Scientist: The target is a bacterial DUF2283 domain-containing protein, possibly just one domain of it: MKIEYDKEADALYIQLREAYVSDNIDIEEGITVDLDEKRHIVGIEVLDASKKLSLKDLVNITIENLPIEKVETSTV

The starting binder is an antibody Fv, numbered sequentially along each chain: VH: QVQLQESGAGLVKPSETLSLTCGVAGGSISSKYWSWIRQPPGKGLEWIGEILHTGATNYNPSLKSRVTISVDTSKSQFSLKLSSVTAADTAVYYCARSKGRVFYPGYFDYWGQGTLVTVSS VL: DIQMTQSPSILSASVGDRVTITCRASQSINRYLAWYQQKPGKAPTLVIYDASKLQSGVPSRFSGTESGTEFTLTISSLQPDDFATYYCQQYHDLPLTFGQGTKLEIK

Predicted complex (target, then binder):
Amino acid sequence: MKIEYDKEADALYIQLREAYVSDNIDIEEGITVDLDEKRHIVGIEVLDASKKLSLKDLVNITIENLPIEKVETSTV
Amino acid sequence: QVQLQESGAGLVKPSETLSLTCGVAGGSISSKYWSWIRQPPGKGLEWIGEILHTGATNYNPSLKSRVTISVDTSKSQFSLKLSSVTAADTAVYYCARSKGRVFYPGYFDYWGQGTLVTVSS
Amino acid sequence: DIQMTQSPSILSASVGDRVTITCRASQSINRYLAWYQQKPGKAPTLVIYDASKLQSGVPSRFSGTESGTEFTLTISSLQPDDFATYYCQQYHDLPLTFGQGTKLEIK
């Protein structure tokens, strides 16, 4: 996952995965979801990002409850 | 429905500055790129550049040294200035709404009717 | 810069014909290609985007296809309203570039 910010445009891009963007959907003014050919989400573009969120909050990303599968070794 | 209308002087003297304004009606000027595109008489289309409501611009490198695009969101207008014009700058000038975004360029879904600007002494 | 080369420059055809206009990109542009129709004295109008998707209100006789760097606009049964100049435009990279145009004329 890659997050890019363009200071001149005040635009944030959240790339969820690498894929070619073949279509997009405006969810609301200044928020666009990018889709691949199979209409799966590729990324999200947020305009006027500093007005919609605190850019300093992006420095502190917390991922809770990430499922990490436990590796079990049987000795019995 | 978005509607675009070009305005400005149709005759400009060589070495002077071409100046056009595009009025945007029926939609928000925010959250879209707005472009200028030109077409010399009997010839093809050339993208000049684009602007976002924040003032961020992208210019065709072939024209970048002479081009200024600006936006006035309070008037729902954006403008083109092309300096040091010659006869080669005679063309129909179109304003257009781009479906492109900051991170992905786009195509044009709405065009103004175009305005002919002639560069002549 | 990505160069877009159209062929033919002029195409003469009759009403009812199936016509094909070709646009070739100088490098890979994926599906980031649009087709425009322009009638004399008028602004261009969008026909096809994303190489093959029909713009709303455009007749279904228009279609677009891609193969590598070659893109095709097809009109399956030419109508009088279809005589115009057609342009392709890539939007893979800046600067945005257009093909030089194909004039479709009545035979």
């Amino acid at each position: 996952m890659k997050i890019e910010y363009d200071k001149e445009a005040d635009a944030l891009y959240i790339q969820l995965r690498e894929a070619y963007v073949s279509d997009n959907i405006d969810i609301e003014e200044g928020i666009t979801v990018d889709l691949d050919e199979k209409r799966h989400i590729v990324g999200i573009e947020v305009l006027d990002a500093s007005k919609k969120l605190s850019l300093k909050d992006l420095v502190n990303i917390t991922i809770e409850n990430l499922p990490i599968e436990k590796v079990e070794t049987s000795t019995v | 429905q978005v509607q675009l209308q070009e305005s400005g002087a149709g005759l400009v003297k060589p070495s002077e500055t071409l100046s056009l304004t595009c009025g945007v009606a029926g939609g928000s000027i925010s959250s879209k790129y707005w472009s200028w595109i030109r077409q010399p008489p009997g010839k093809g289309l050339e993208w000049i550049g684009e602007i976002l409501h924040t003032g961020a611009t992208n210019y065709n490198p072939s024209l970048k040294s002479r081009v200024t695009i600006s936006v006035d969101t309070s008037k729902s207008q954006f403008s083109l200035k092309l300096s040091s014009v010659t006869a080669a700058d005679t063309a129909v000038y179109y304003c257009a709404r781009s479906k492109g975004r900051v991170f992905y360029p786009g195509y044009f879904d709405y065009w103004g009717q175009g305005t002919l600007v002639t560069v002549s002494s | 810069d990505i160069q877009m080369t159209q062929s033919p420059s002029i195409l003469s055809a009759s009403v009812g014909d199936r016509v094909t206009i070709t646009c070739r990109a100088s490098q890979s542009i994926n599906r980031y290609l649009a087709w425009y129709q322009q009638k004399p004295g008028k602004a261009p109008t969008l026909v096809i985007y994303d190489a093959s998707k029909l713009q709303s209100g455009v007749p279904s006789r228009f279609s677009g296809t891609e193969s590598g760097t070659e893109f095709t606009l097809t009109i399956s049964s030419l109508q009088p309203d279809d005589f115009a100049t057609y342009y392709c435009q890539q939007y893979h990279d800046l600067p945005l570039t257009f093909g030089q145009g194909t004039k479709l004329e009545i035979k």

What does the site look like?

Colleague: It is mostly strands, with adjoining loops. Acidic target residues such as D6, D26, E29, D34 and E45 lie among the less polar A9, A11, Y13 and V21. All the structures and outcomes we discuss are computed, not measured, so real binding may differ.

Scientist: Where does VH F103->Y/VL Y32->W stand against the starting design, our baseline?

Colleague: About level in predicted binding, so the baseline stays. VH Y103 keeps much of the phenylalanine's packing and adds hydrogen bonds to the backbone of target D6 and A11. VL W32 trades a hydrogen bond to the target's V21 backbone for packing against V21 and S22.

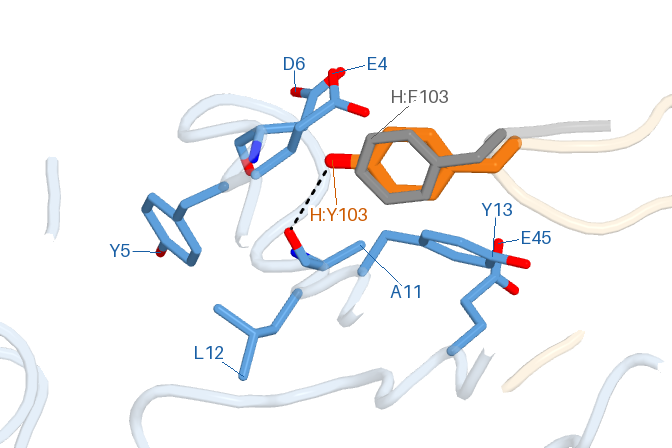
VH F103->Y, with the old side chain gray, the new one orange, and target residues including D6, A11 and Y13 blue. In every panel, a dashed line is a polar contact in that particular model; only those that persist from model to model count as bonds in the text.

Scientist: Would VH K32->Y make a stronger or weaker binder?

Colleague: Weaker, by prediction. The lysine forms a salt bridge with target D26, which neutral tyrosine cannot do. That may contribute, but the variant has no reliable pose to inspect.

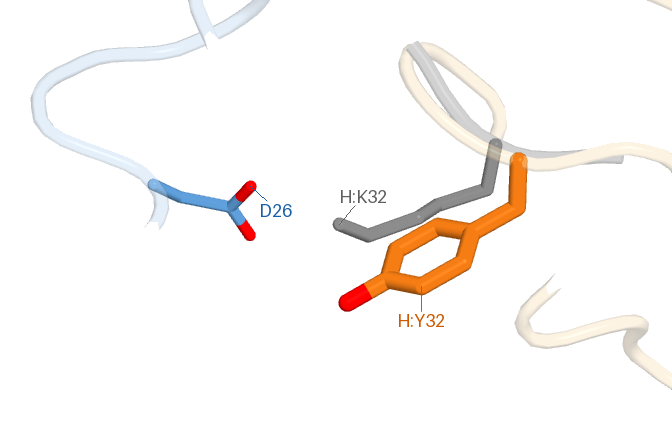
VH K32->Y beside target D26.

Scientist: Does VH K32->S/VH Y104->L compromise recognition?

Colleague: Yes, recognition is expected to suffer. The pair removes the charge facing target D26 and the ring resting on Y13 and V21. The modelled complex is uncertain, and either substitution could be responsible.

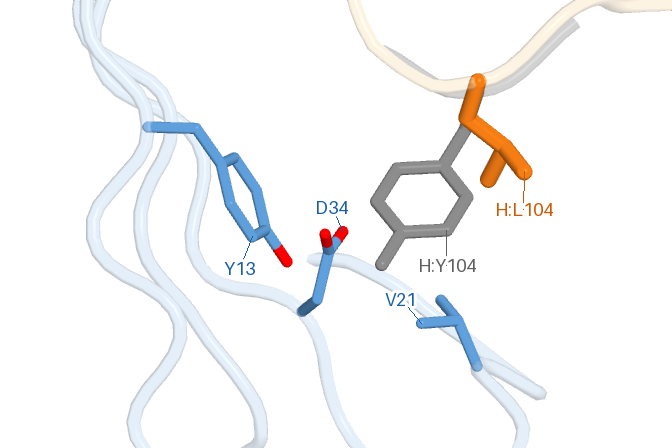
VH Y104->L near target Y13, V21 and D34.

Scientist: What does VH Y104->F/VL R31->S do to binding?

Colleague: Predicted binding is about unchanged, and neither substitution is kept. Phenylalanine still lies against target Y13 and V21, suggesting the hydroxyl is dispensable. VL S31 loses the salt bridge to target E37 and only grazes Y20.

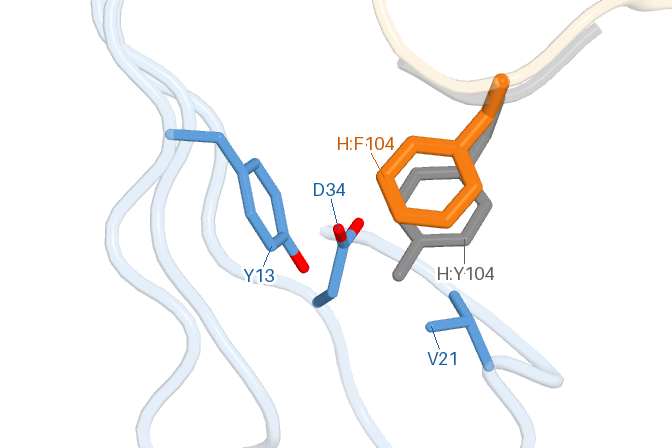
VH Y104->F near target Y13, V21 and D34.

Scientist: Which binds more tightly, VH T54->D/VH F103->E or the baseline?

Colleague: The baseline, by a wide computed margin. Its VH T54 hydrogen-bonds to the target's E8 backbone and touches A9, while VH F103 nestles against target E4, D6, A11, L12, Y13 and E45. The variant cannot be placed with confidence, but such acidic surroundings would plausibly repel new carboxylates.

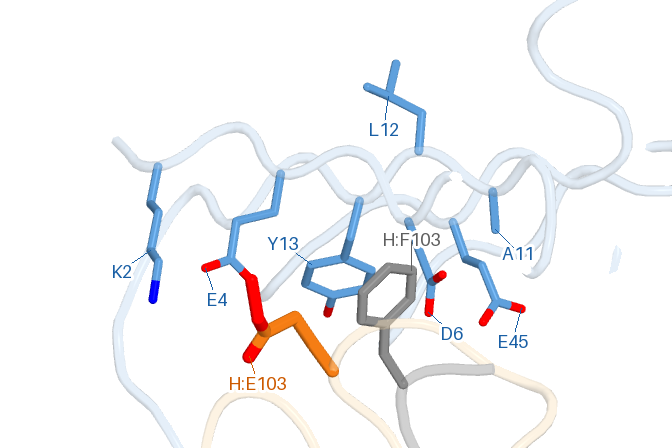
VH F103->E among target residues including E4, D6, Y13 and E45.

Scientist: Where does VH L52->F/VL D93->S stand?

Colleague: Behind the baseline in the prediction. VH L52 touches target A9, whereas the bulkier phenylalanine finds no lasting contact, and the bridge from VH K32 to target D26 also disappears. VL position 93 has no consistent target contact before or after.

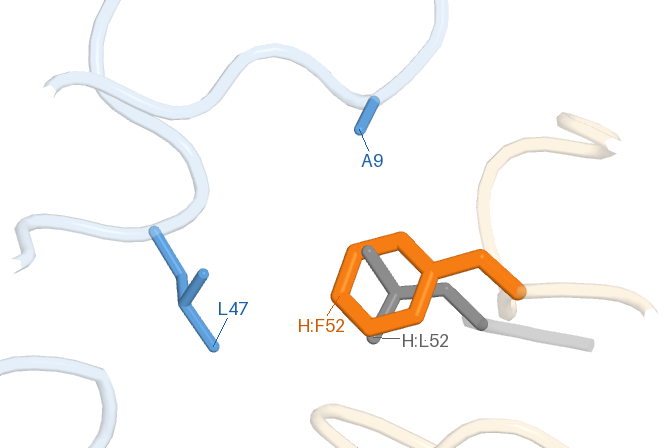
VH L52->F with target A9 and L47.

Scientist: Would you call VH T54->M/VH F103->I stronger or weaker?

Colleague: Much weaker, as modelled, with no dependable pose. Methionine lacks threonine's hydrogen-bonding hydroxyl, and branched isoleucine cannot reproduce a flat ring. Hydrophobic character alone seems insufficient for at least one of these positions.

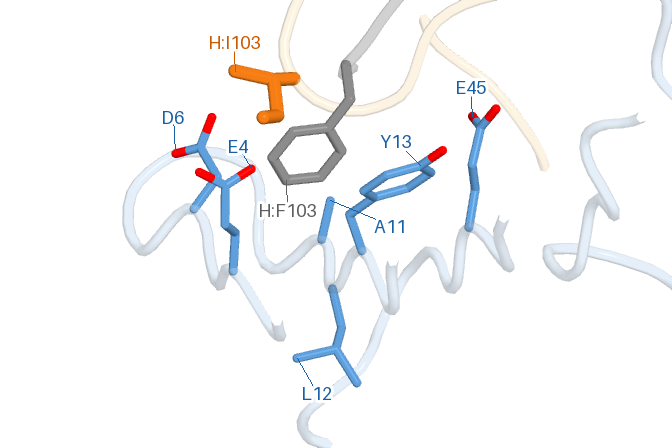
VH F103->I among target residues including A11, L12 and Y13.

Scientist: Does VH S28->A/VH T54->Y compromise recognition?

Colleague: Yes, predicted recognition falls sharply. Alanine cannot make serine's side-chain hydrogen bond to target E29, and tyrosine may be too large beside the target's E8 and A9 loop. Both are inferences, since the variant's placement is unresolved.

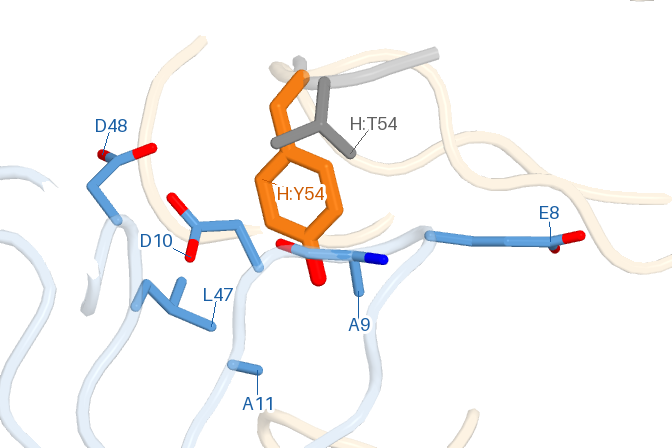
VH T54->Y, with the variant laid onto the baseline's pose, near target E8, A9, L47 and D48.

Scientist: What consequence does VH F103->L/VL N30->S have?

Colleague: Binding is expected to become far weaker, and no convincing pose emerges. VL N30 normally rests on target Y20, so its replacement may matter. Still, every step that removes the aromatic ring at VH 103 has fared very badly, which implicates the ring without isolating it.

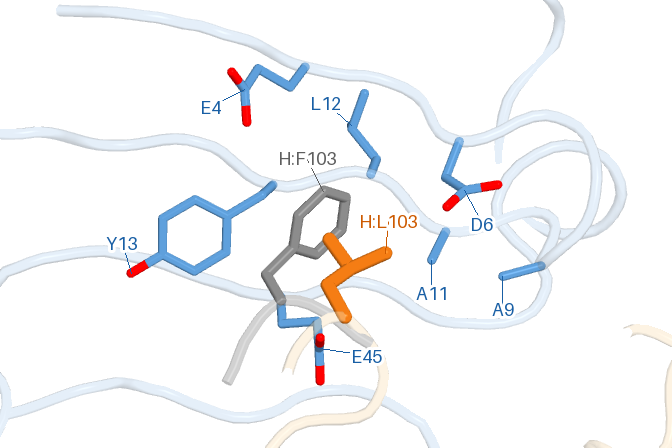
VH F103->L among target residues including D6, A11, Y13 and E45.

Scientist: Compare VH S30->Y/VH K32->H with the baseline: which binds more tightly?

Colleague: Neither; their predictions are similar, so the baseline stays. VH position 30 only brushes target E29 either way. Histidine loses the bridge to target D26, so that bridge appears dispensable, at least in this pairing.

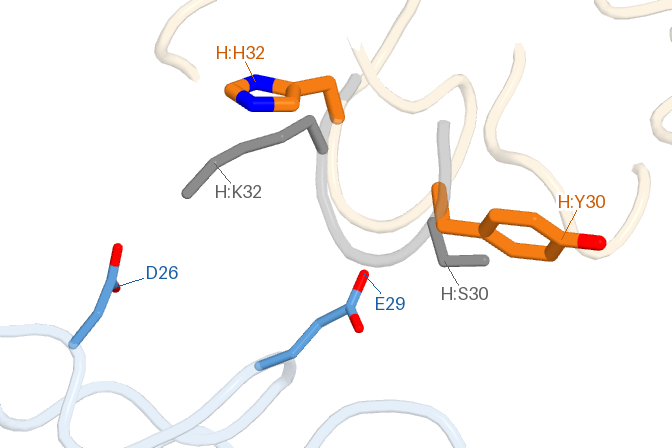
VH S30->Y/VH K32->H with target D26 and E29.

Scientist: Where does VH R101->D/VH Y104->I stand?

Colleague: Far behind in predicted binding. VH R101, in CDR-H3, lies against target T32 and forms salt bridges with D34 and E45. Aspartate reverses that charge, while isoleucine removes the ring beside target Y13 and V21. Repulsion and poorer packing are plausible, though there is no trustworthy pose to confirm them.

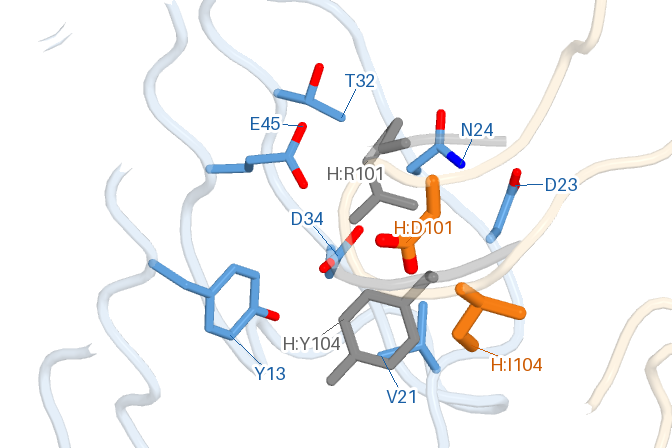
VH R101->D/VH Y104->I, with the variant laid onto the baseline's pose, near target Y13, V21, D34 and E45.

Scientist: Would VH S28->N/VH Y104->W give a stronger or weaker binder?

Colleague: A weaker one, by prediction. Tryptophan stays against target Y13 and V21 and adds a hydrogen bond to D34. However, VH N28 scarcely reaches target E29, and VH F103 loses its backbone hydrogen bond to target E45. Those losses may outweigh the gain.

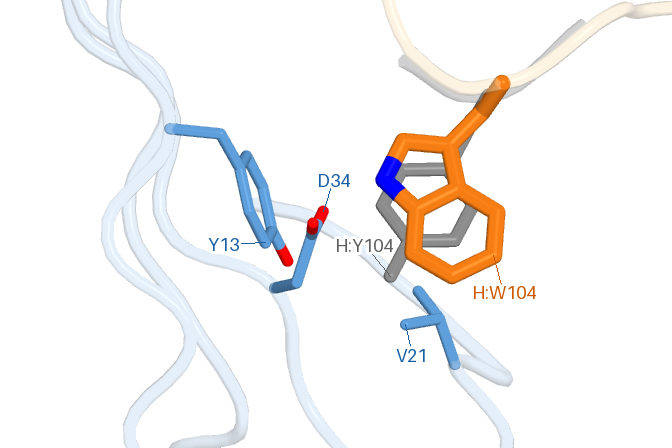
VH Y104->W near target Y13, V21 and D34.

Scientist: Does VH L52->F/VH S98->T compromise recognition?

Colleague: Yes, severely in the prediction, and the pose is uncertain. Both pairs containing VH L52->F do worse, so leucine may fit better beside target A9. VH S98 has no stable target contact, and the contacts do not explain why this drop is larger.

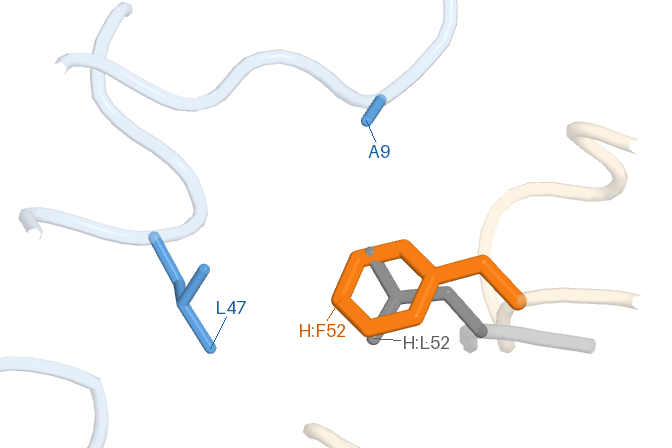
VH L52->F beside target A9 and L47.

Scientist: What does VH R101->T do to binding?

Colleague: Predicted binding becomes stronger, and this becomes the baseline. Threonine gives up the salt bridges to target D34 and E45, instead packing against E45 and hydrogen-bonding to it. VH V102 and F103 lose their backbone hydrogen bonds to target E45, but VH K99 gains a salt bridge to target D23 and hydrogen bonds to N24. A small, neutral side chain may let CDR-H3 settle differently without adding the negative charge that aspartate brings.

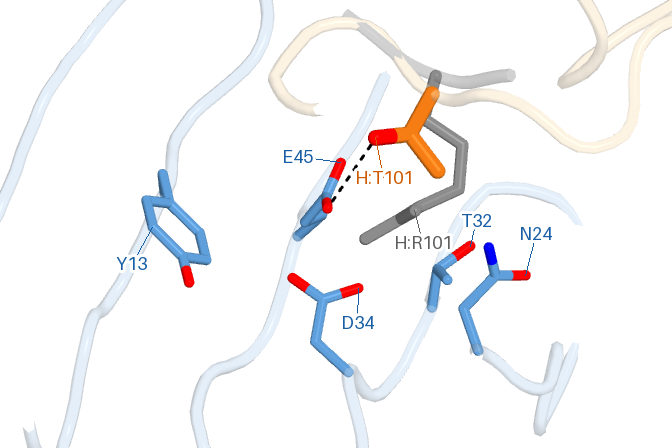
VH R101->T near target N24, T32, D34 and E45.

Scientist: Which binds more tightly, this baseline or the variant adding VH S30->N/VH Y104->R?

Colleague: The variant is predicted to, and both substitutions carry forward. VH N30 turns a glancing contact with target E29 into packing and a hydrogen bond. Before this step, VH Y104 hydrogen-bonds to target Y13 and lies against Y13, V21 and D34. Arginine keeps the V21 contact and forms a salt bridge with D34, perhaps filling the role VH R101 left vacant.

Elsewhere, VH S28 gains packing against target E29, as do VH L52 and H53 against target L47. Hydrogen bonds from VH T101 to target E45 and from VL K53 to target S22 are lost. Neither substitution can take the credit alone.

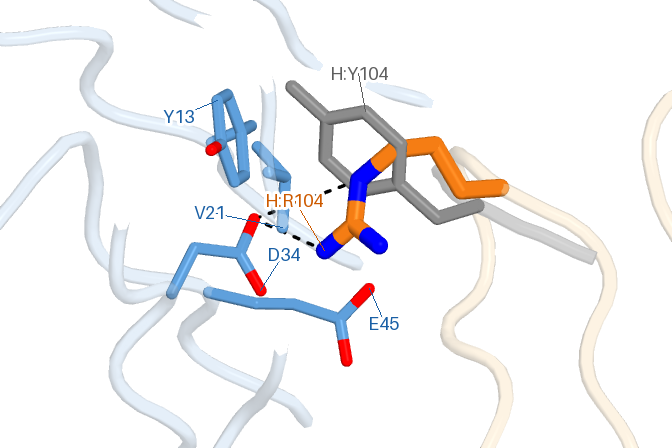
VH Y104->R near target Y13, V21, D34 and E45.

Scientist: Where does VH A56->K/VH S98->N stand against that baseline?

Colleague: Ahead in predicted binding, so both are kept. Lysine preserves alanine's packing against target E8 and A9 and reaches D6 for a salt bridge. VH T101 gains contact with target T32, while VH L52 loses target L47. The added positive charge suits this acidic patch, although VH N98, still without a steady target contact, could contribute indirectly.

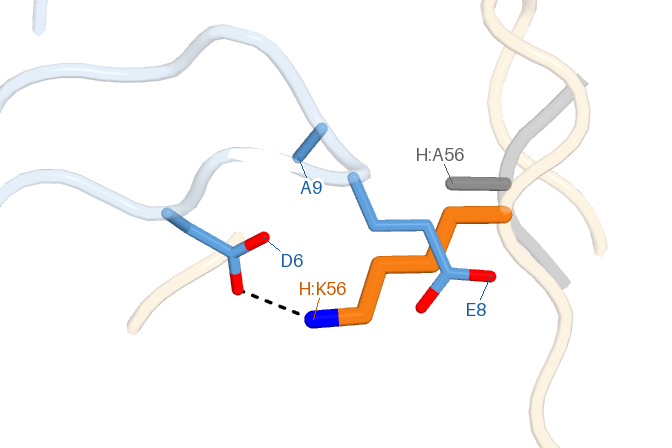
VH A56->K with target D6, E8 and A9.

Scientist: Which design is best overall?

Colleague: The one carrying VH S30->N/VH A56->K/VH S98->N/VH R101->T/VH Y104->R, with VL unchanged. It is predicted to bind far better than the start, and its modelled interface is confident. Its sequence is: VH: QVQLQESGAGLVKPSETLSLTCGVAGGSINSKYWSWIRQPPGKGLEWIGEILHTGKTNYNPSLKSRVTISVDTSKSQFSLKLSSVTAADTAVYYCARNKGTVFRPGYFDYWGQGTLVTVSS VL: DIQMTQSPSILSASVGDRVTITCRASQSINRYLAWYQQKPGKAPTLVIYDASKLQSGVPSRFSGTESGTEFTLTISSLQPDDFATYYCQQYHDLPLTFGQGTKLEIK

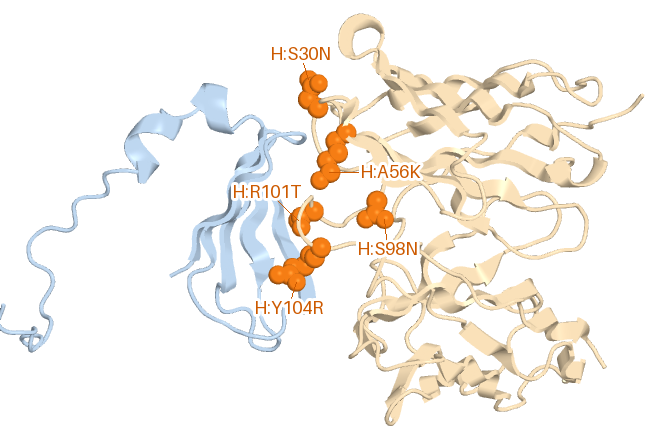
The whole final complex, with the target pale blue, the binder pale orange, and side chains that differ from the start as orange spheres.

Scientist: So what does this target want from a binder?

Colleague: The predictions favor a nonpolar CDR-H3 tip, with VH V102 against target A9 and A11 and an aromatic ring at VH 103 against A11, L12 and Y13. Around it, they favor positive charges that reach particular target acids: VH K56 to D6 and VH R104 to D34, alongside the seemingly more expendable VH K32 to D26 and VL R31 to E37. Placement matters, since at VH 101 threonine does better than arginine.

Completing the interface, VH S28, H53, T54 and K99 hydrogen-bond to target E29, D48, E8 and N24 respectively, while VL N30, Y32 and D50 gather around target Y20.

The predictions disfavor tyrosine at VH 32. On the less certain evidence of paired substitutions, they also argue against acids at VH 54, 101 or 103, bulky replacements at VH 52 or 54, leucine, isoleucine or tryptophan at VH 104, and losing the ring at VH 103.